Sequence changes in a nanobody against a Peptidase S24/S26A/S26B/S26C domain-containing protein

The target is a Peptidase S24/S26A/S26B/S26C domain-containing protein from a Gammaproteobacteria bacterium.

Target sequence: MSDTDIKAQIEAELAQGSCAASELIALQVIGDSMEPEFKHGAIVVIDQDAVIRDRVYVLVMIEGGLALRQLLIEDERYIIQPLNDAYMHERQEVPQSALKGVIVQQTPPKGRRKDRIIYTYES

Starting nanobody, numbered, like the target, sequentially along the chain shown: QVQLVESGGGLVQPGGSLRLSCAASGFTFSDYGMNWYRQVPGQGLEWVTSISDDGDTRYADSVKGRFTVSRDNPKSTVSLQMNSLKPEDTGVYYCMALSDDDYDDEHWGQGTQVTVSS

Co-folded model of the target and the binder:
């Protein structure tokens, strides 16, 4: 069920053309650990092949399962953190293999296509 | 032809204020979501704020409480009031417009430079 919703969202984004030749998946944000920028119920699009850079938002595997976090790169160490100060204790170092992709877009809860936020990484 | 033209950038000291404006033409402005992005040296393109066609606003965590976005549909303008500016706010600020039409790409302005330095 959720995979069907995710695939439909990905196909709608790809219908715009000009996407990189990369694997995109869409996921729903659960919880408030990434507030205020990512609210519960938002839809994020994740590029599993995107370049990993400091301060990008990532899908990451942690002990409780998959989570959305901000990535900080410090001296070639990968540090993930929530955006919501109430979750500051969840800041932690992870191996690069825990990073599953970079968030390249969100649509806020109940948002339309014109409400999307695009995280474009220009090289 | 769609055009977005930003203005109001400049040099300001930390703690100062600037107001950016974006003039739009070539489309039905009231049907579009309007956005501000910035290109920060060494960090790439960063979303700053959005205002929906019906006036709902959203802000990046880094600017919440300091920046205010607004729109004037009769004048086809979107504005960004920036207060309590910090050196890390330095960058080129771009206005961007989005519609619900799957065949309508994002529309970007040329940008305006904001420099926060003592």
């Amino acid at each position: 069920m959720s995979d069907t919703d995710i695939k439909a969202q990905i196909e709608a984004e790809l219908a715009q053309g000009s996407c990189a030749a990369s694997e995109l998946i869409a996921l729903q944000v659960i919880g408030d650990s990434m507030e205020p920028e990512f609210k519960h119920g938002a839809i994020v699009v994740i590029d599993q092949d995107a370049v990993i850079r400091d301060r990008v938002y990532v899908l990451v595997m942690i002990e409780g399962g998959l989570a959305l976090r901000q990535l900080l790169i410090e001296d070639e160490r990968y540090i993930i953190q929530p955006l919501n100060d109430a979750y500051m204790h969840e800041r932690q170092e992870v191996p690069q293999s825990a990073l599953k992709g970079v968030i390249v877009q969100q649509t806020p809860p109940k948002g339309r296509r014109k409400d999307r936020i695009i995280y474009t990484y220009e090289s | 032809q769609v055009q977005l033209v930003e203005s109001g950038g400049g040099l300001v000291q930390p703690g100062g204020s600037l107001r950016l404006s974006c003039a739009a033409s070539g489309f039905t402005f009231s049907d579009y979501g309007m956005n501000w992005y910035r290109q920060v040296p060494g960090q790439g393109l960063e979303w700053v704020t959005s205002i929906s066609d019906d006036g709902d606003t959203r802000y990046a965590d880094s600017v919440k409480g300091r920046f205010t976005v607004s729109r004037d549909n009769p004048k086809s303008t979107v504005s960004l009031q920036m207060n309590s500016l910090k050196p890390e706010d330095t960058g080129v600020y771009y206005c961007m417009a989005l519609s619900d039409d799957d065949y309508d790409d994002e529309h970007w302005g040329q940008g305006t430079q904001v420099t926060v330095s003592s």

Nothing here was measured in a laboratory: the structures are computed, and each effect is judged by how favorably a structure prediction model rates the interface.

1. The first variant carries Asn35 to Met, in CDR1 of the nanobody. In the reference, which is the starting design, Asn35 makes only glancing contact with target Arg116. The variant ranks far worse, so the reference stands. The model finds no reliable placement for Met35 against the target. A likely reason is that this spot does not suit a bulkier, nonpolar side chain, though no contact shows this directly.

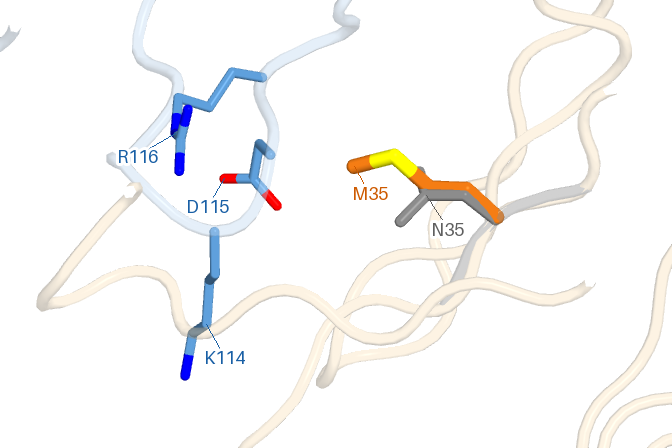
Asn35 (gray) to Met (orange), laid onto the earlier design's pose, with target residues Lys114, Asp115 and Arg116 in blue. Only one of the repeated predictions is pictured each time, with dashes for its possible hydrogen bonds; the text goes by what most predictions agree on, which may be fewer bonds.

2. Glu106 to Tyr is a change in CDR3. The glutamate forms a salt bridge with target Arg116 and rests against target Ile118. Its replacement is predicted to be strongly damaging, and Glu106 is kept. No dependable arrangement emerges for Tyr106. Tyrosine is aromatic but carries no negative charge, so the loss of the charge pair with Arg116 probably matters here.

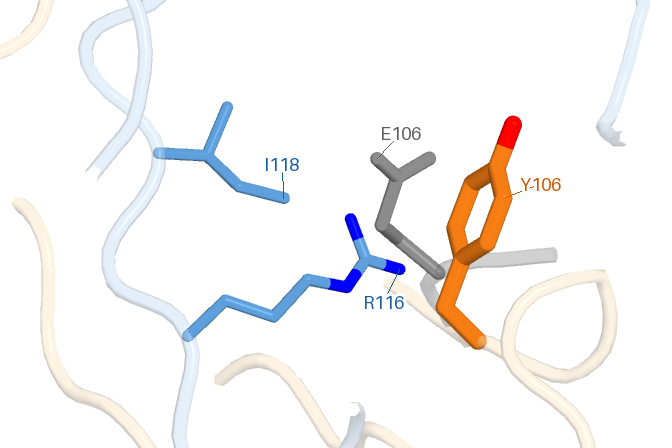
Glu106 to Tyr, laid onto the earlier design's pose, with target residues Arg116 and Ile118.

3. Also in CDR3, Asp102 to Glu keeps the negative charge and lengthens the side chain. Asp102 forms a salt bridge with target Arg113. This variant ranks better and becomes the reference, carrying Glu102 forward. Glu102 lies against Arg113, without the earlier salt bridge. Elsewhere, Tyr37 and Leu45 of the nanobody now meet target Tyr121, and Glu106 hydrogen-bonds to it; Leu45 leaves target Thr120, Glu106 leaves Ile118, and Asp101 loses its backbone hydrogen bond to Arg113. The new contacts around Tyr121 may account for the gain, but they do not prove it.

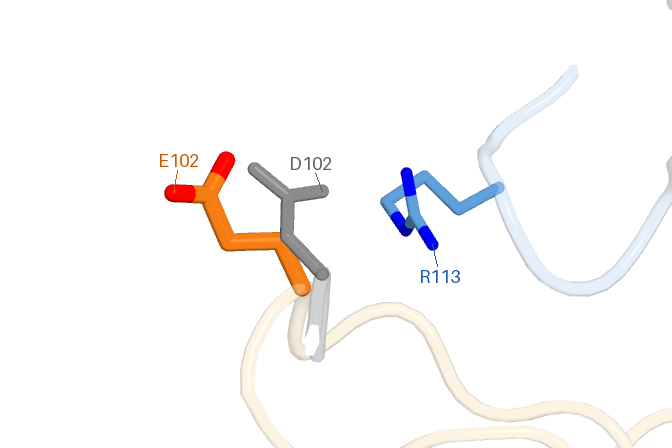
Asp102 to Glu, beside target residue Arg113.

4. Ser52 to Asp places an acid in CDR2, where the serine only brushes target Asp115. The variant ranks worse than the reference, which is retained. Asp52 now sits close to Asp115, and both are negatively charged. Repulsion between them is the simplest explanation.

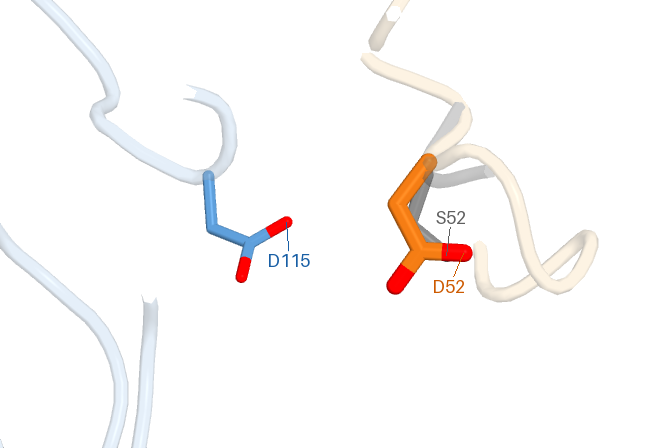
Ser52 to Asp, beside target residue Asp115.

5. At the start of CDR3, Met96 to Glu exchanges a nonpolar side chain for a charged one. Met96 has slight contact with target Tyr121. The change is predicted to be highly damaging and is not kept. Glu96 does gain a salt bridge with target Arg116, yet the pose shifts and Glu106 loses its hydrogen bond to Tyr121. Placing a charge where a nonpolar side chain sat may cost more than the new salt bridge returns.

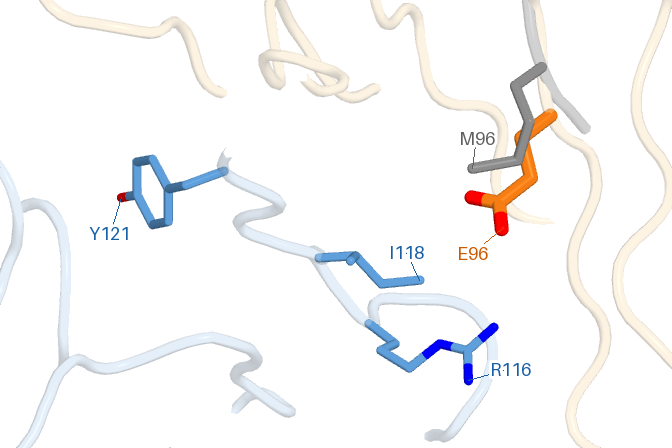
Met96 to Glu, with target residues Arg116, Ile118 and Tyr121.

6. Leu98 to Glu alters a CDR3 residue that lies against target Lys114 and Arg116. Far worse is the ranking, and leucine remains in the reference. The model gives no trustworthy position for Glu98. Opposite charges alone would seem to suit this pair of basic residues, so the loss of leucine's nonpolar contact with their side chains is the likelier problem.

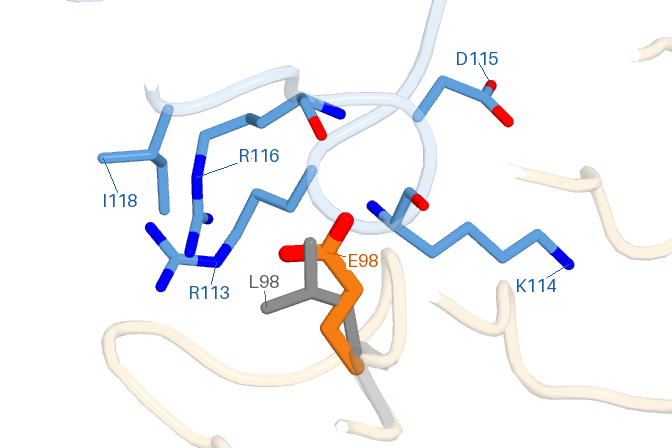
Leu98 to Glu, laid onto the earlier design's pose, with target residues Arg113, Lys114, Asp115, Arg116 and Ile118.

7. Two changes come together: Arg58 to Tyr in CDR2 and Asp105 to Glu in CDR3. The Arg58 side chain hydrogen-bonds to the backbone of target Glu37 and rests against target Pro108 and Ile117, while Asp105 has no lasting contact. The variant ranks better, and both changes pass into the reference. Tyr58 keeps only Pro108, and Glu105 still has no lasting contact. The pose shifts: Leu45 gains a backbone hydrogen bond to Thr120, and Asp61 meets target Pro36 and Leu83, while Tyr37 and Leu45 leave Tyr121 and Trp47 leaves target Tyr119. An aromatic ring suits a proline surface, but the two changes cannot be credited separately.

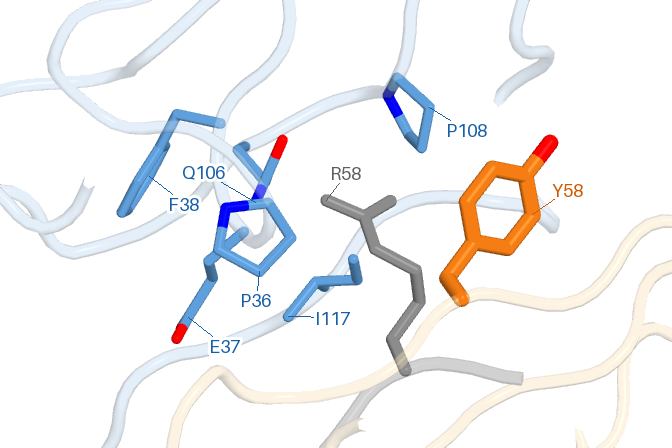
Arg58 to Tyr, with target residues Pro36, Glu37, Phe38, Gln106, Pro108 and Ile117.

8. Tyr59 to Gln in CDR2 is paired with Leu98 to Tyr in CDR3. Tyr59 merely grazes target Glu37; Leu98 lies against Lys114 and Arg116. Together they rank worse, and neither is adopted. Gln59 and Tyr98 touch the same target residues as their predecessors, but the pose shifts. Asp53 loses both its salt bridge and its packing with Lys114, and Asp61 leaves Pro36. The weakened hold on Lys114 is a plausible cause, although the pair leaves open which change brings it about.

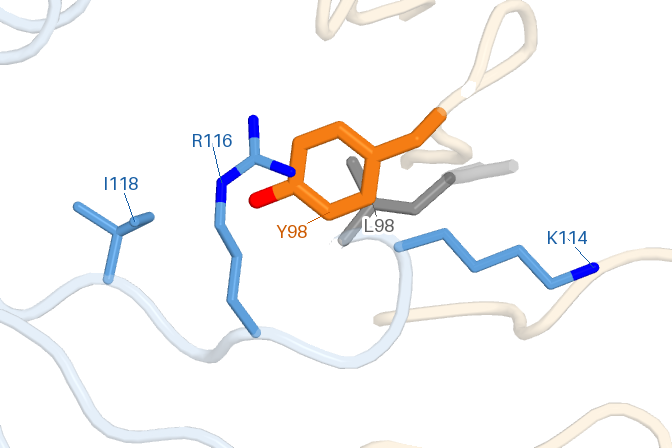
Leu98 to Tyr, the old binder laid onto the new pose, with target residues Lys114, Arg116 and Ile118.

9. Asp53 to Lys reverses a charge in CDR2. Asp53 forms salt bridges with target Arg112 and Lys114 and rests against Lys114, although it also lies near the like-charged Asp115. The model predicts a severely damaging effect, and the aspartate stays. Lys53 has no reliable placement. Positive charge facing Arg112 and Lys114 would be expected to repel, and this apparently outweighs any benefit from being near Asp115.

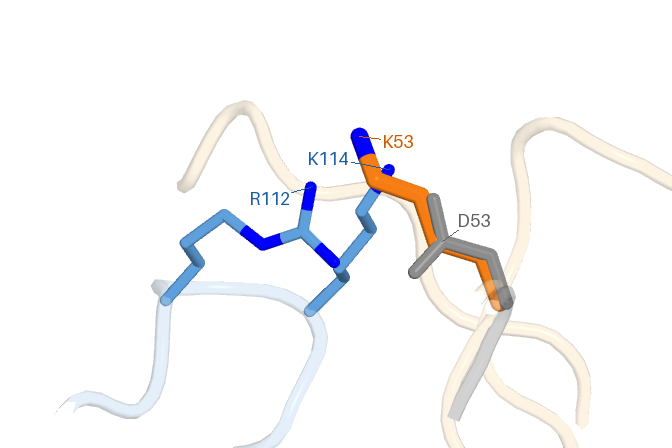
Asp53 to Lys, laid onto the earlier design's pose, with target residues Arg112 and Lys114.

10. The neighboring change, Asp54 to Asn, removes a charge while keeping a similar size. Asp54 forms a salt bridge with Arg112. The variant is predicted to be tolerated, ranking about level with the reference, and is not carried forward. Asn54 has no lasting contact. Trp47 now meets Tyr119, Asp100 lies against Arg112 and Glu105 forms a salt bridge with Arg113, while Leu45 loses its hydrogen bond to Thr120 and Asp61 leaves Pro36. The gains may offset the lost charge pair.

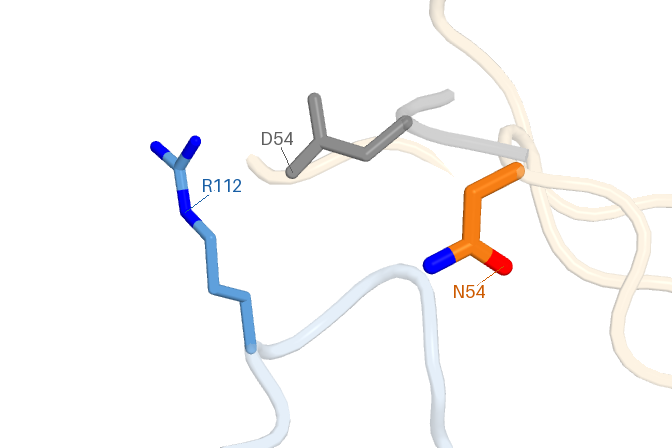
Asp54 to Asn, beside target residue Arg112.

11. Asp53 to Gln and Asp54 to Glu are made together in CDR2. Asp53 pairs with Arg112 and Lys114, and Asp54 with Arg112. This variant ranks far worse, leaving both aspartates in place. Gln53 hydrogen-bonds to Arg112 and Lys114 and still rests against Lys114, while Glu54 preserves the salt bridge with Arg112; Asp61 leaves Pro36. The missing negative charge at position 53 is a reasonable suspect, but the pair does not isolate it.

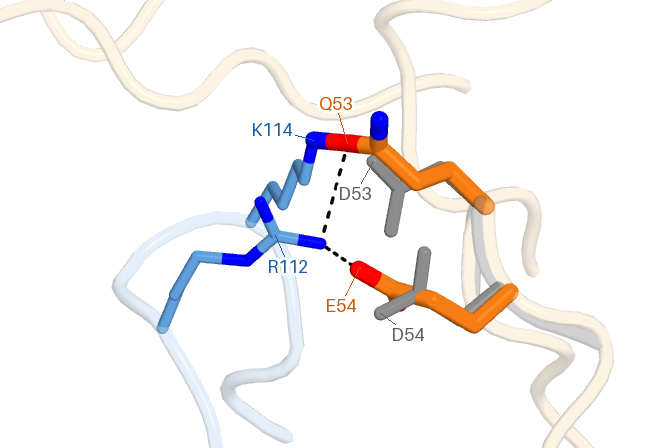
Asp53 to Gln and Asp54 to Glu, the old binder laid onto the new pose, with target residues Arg112 and Lys114.

12. Ser99 to Tyr puts a large aromatic residue in CDR3. The serine has light contact with Arg113, Lys114 and Arg116. Judged against the reference, the variant ranks worse and is set aside. Tyr99 only skims Lys114. Next to it, the Asp100 side chain loses its hydrogen bonds to the backbones of Arg113 and Lys114, and Asp61 leaves Pro36. The added bulk probably disturbs Asp100.

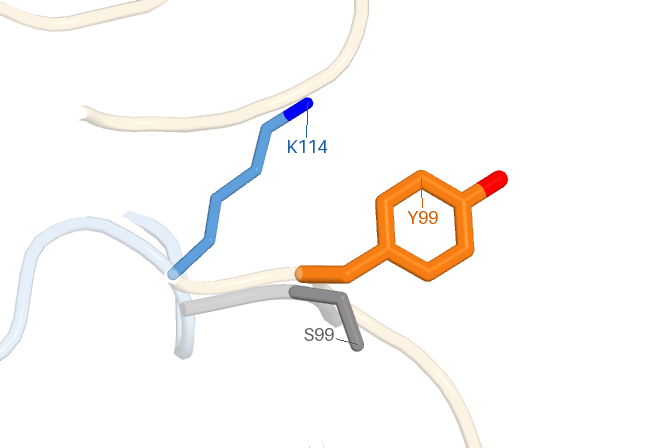
Ser99 to Tyr, beside target residue Lys114.

13. Leu98 to Arg returns to the CDR3 leucine that lies against Lys114 and Arg116. The result is a worse ranking, and Leu98 is retained. Arg98 still rests against Lys114, and its side chain hydrogen-bonds to the backbone of Arg116. It also brings positive charge close to the positive side chain of Arg116, so repulsion is a likely cost that the new hydrogen bond does not repay.

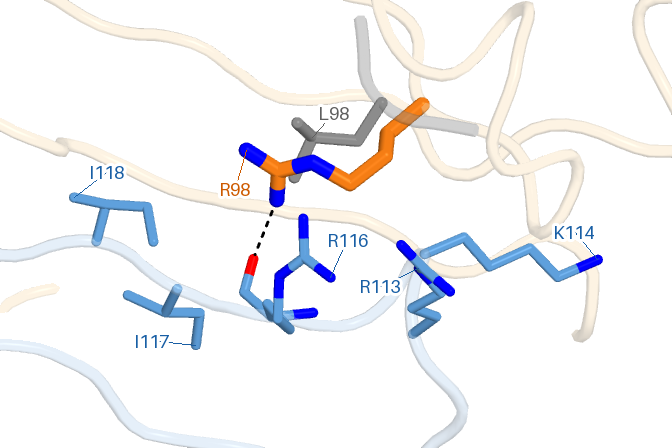
Leu98 to Arg, with target residues Arg113, Lys114, Arg116, Ile117 and Ile118.

14. Gly33 to Glu and Asn35 to Trp both fall in CDR1. Gly33 has a faint contact with Lys114, and Asn35 has one with Arg116. The combination is predicted to be extremely damaging, so neither change is kept. Neither new side chain receives a dependable position. Both are much larger than the residues they replace, and crowding is the natural inference, but the separate contributions remain unknown.

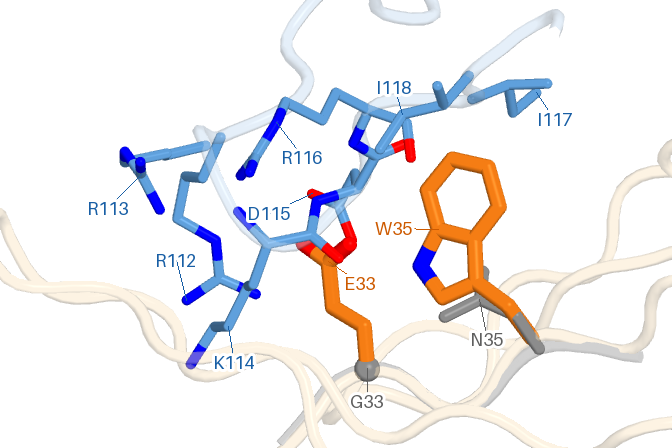
Gly33 to Glu and Asn35 to Trp, laid onto the earlier design's pose, with target residues Arg112, Arg113, Lys114, Asp115, Arg116, Ile117 and Ile118.

15. Ser99 to Phe tries a different aromatic residue at the CDR3 serine that lightly meets Arg113, Lys114 and Arg116. It ranks far worse, and serine remains. Phe99 has no lasting contact, and the pose shifts. Trp47 gains Tyr119, Tyr58 gains Ile117 and Asp100 lies against Arg113, but Asp100 loses its hydrogen bond to the Arg113 backbone, Asp53 no longer rests against Lys114, and Asp61 leaves Pro36. A bulky ring again seems poorly suited to this position.

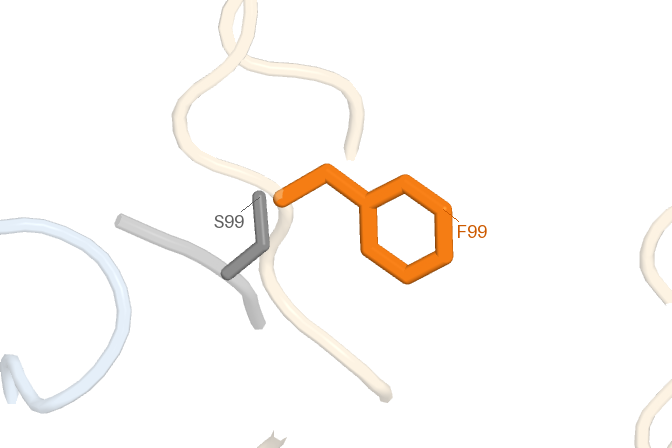
Ser99 to Phe, the old binder laid onto the new pose, with no target residue close enough to be drawn.

16. Tyr59 to Pro removes an aromatic side chain from CDR2, where the tyrosine grazes Glu37. The predicted effect is neutral, and the reference does not change. Pro59 has the same slight contact. Trp47 gains Tyr119 while Asp61 leaves Pro36. With so little contact at stake, indifference to the side chain here is plausible.

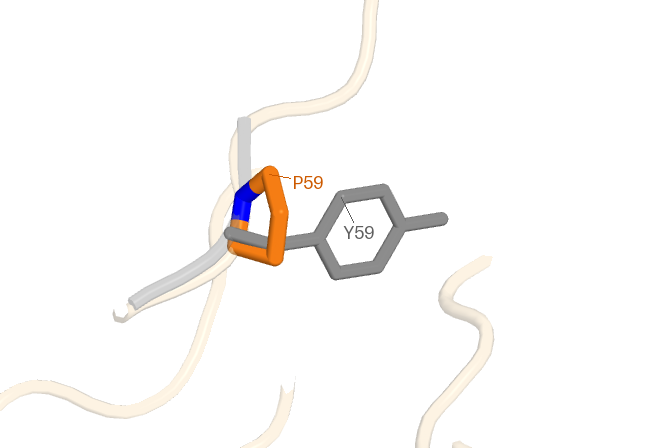
Tyr59 to Pro, with no target residue close enough to be drawn.

17. Asp31 to Ile replaces a charged CDR1 residue with a nonpolar one. Asp31 hydrogen-bonds to Lys114 through its own backbone. The variant ranks about the same, and Asp31 stays in the reference. Ile31 makes the same backbone hydrogen bond. Because the side chain does not supply that bond, its replacement can leave it intact.

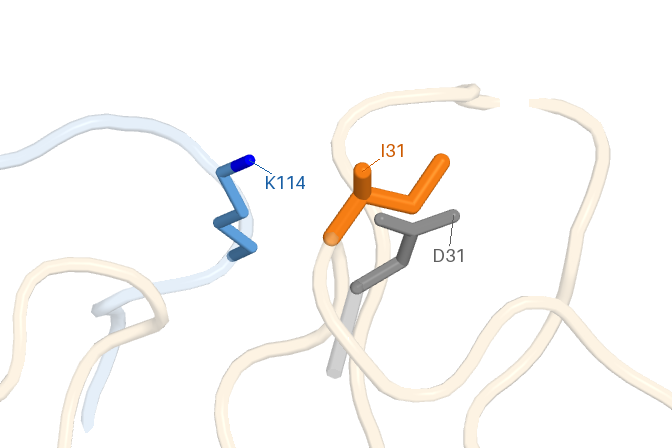
Asp31 to Ile, beside target residue Lys114.

18. Asp56 to Lys reverses a charge in CDR2 at a residue with no lasting target contact. The variant is predicted to be advantageous, and Lys56 joins the reference. Lys56 has no lasting contact either. Trp47 gains Tyr119 and Glu105 gains a salt bridge with Arg113, while Leu45 loses its hydrogen bond to Thr120 and Asp61 leaves Pro36. Asp54 to Asn brought these same shifts without a better ranking, so the contacts do not explain the gain.

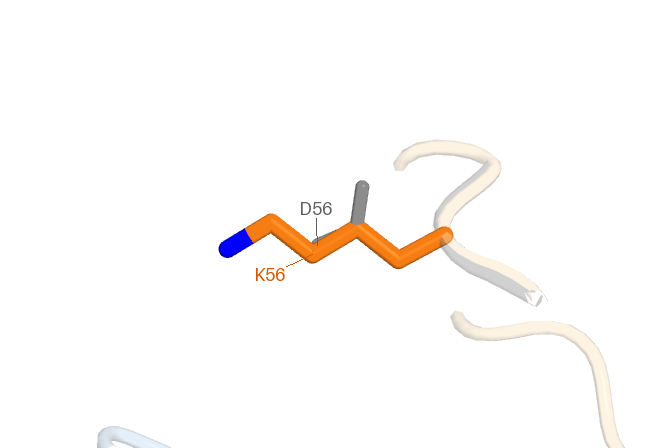
Asp56 to Lys, the old binder laid onto the new pose, with no target residue close enough to be drawn.

The best design overall is this last reference, which combines Lys56, Tyr58, Glu102 and Glu105 and ranks far better than the starting nanobody.

Final sequence: QVQLVESGGGLVQPGGSLRLSCAASGFTFSDYGMNWYRQVPGQGLEWVTSISDDGKTYYADSVKGRFTVSRDNPKSTVSLQMNSLKPEDTGVYYCMALSDDEYDEEHWGQGTQVTVSS

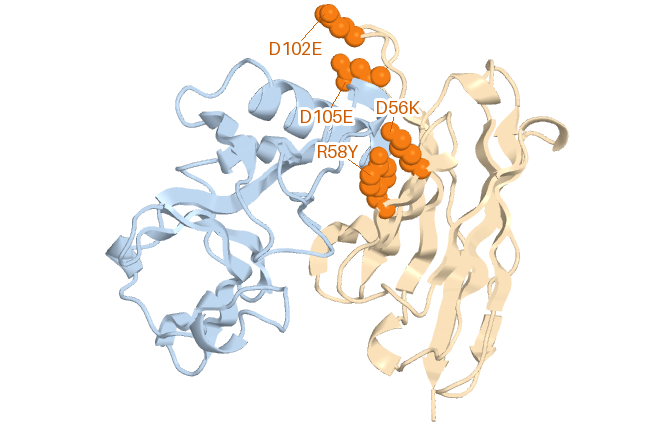
The whole final complex, with the target in pale blue, the binder in pale orange and the side chains that differ from the start as orange spheres.

What this target wants from a binder follows from its surface. The run of Arg112, Arg113, Lys114 and Arg116 calls for acids in particular places. The predictions favor Asp53 against Arg112 and Lys114, and Glu106 against Arg116. Asp100, never changed itself, holds Lys114 and the nearby backbone in the final model. Glu102 is favored over aspartate, although it has no lasting contact in the final model.

Acids are not welcome everywhere. Position 52 lies too near Asp115, and positions 96 and 98 are predicted to do better with nonpolar methionine and leucine. At 98, glutamate and arginine both rank below leucine, as does tyrosine when paired with a change at 59. Position 99 favors small serine over tyrosine or phenylalanine. Asn35 is best left alone: methionine ranks far worse, as does tryptophan when joined by Glu33.

Beside the basic run, Tyr37, Leu45 and Trp47 cover Ile117, Ile118, Tyr119 and Tyr121 in the final model, though none of the three was varied. Tyr58 rests against Pro108, but its benefit cannot be separated from that of Glu105. Lys56 is favored without a clear contact to explain it.

Some positions look forgiving: isoleucine at 31, asparagine at 54 and proline at 59 each change little. The predictions therefore favor keeping acids where they meet the basic residues, leucine at 98 and a small residue at 99, while avoiding positive charge at 53 or 98, negative charge beside Asp115, and bulk at 35 or 99.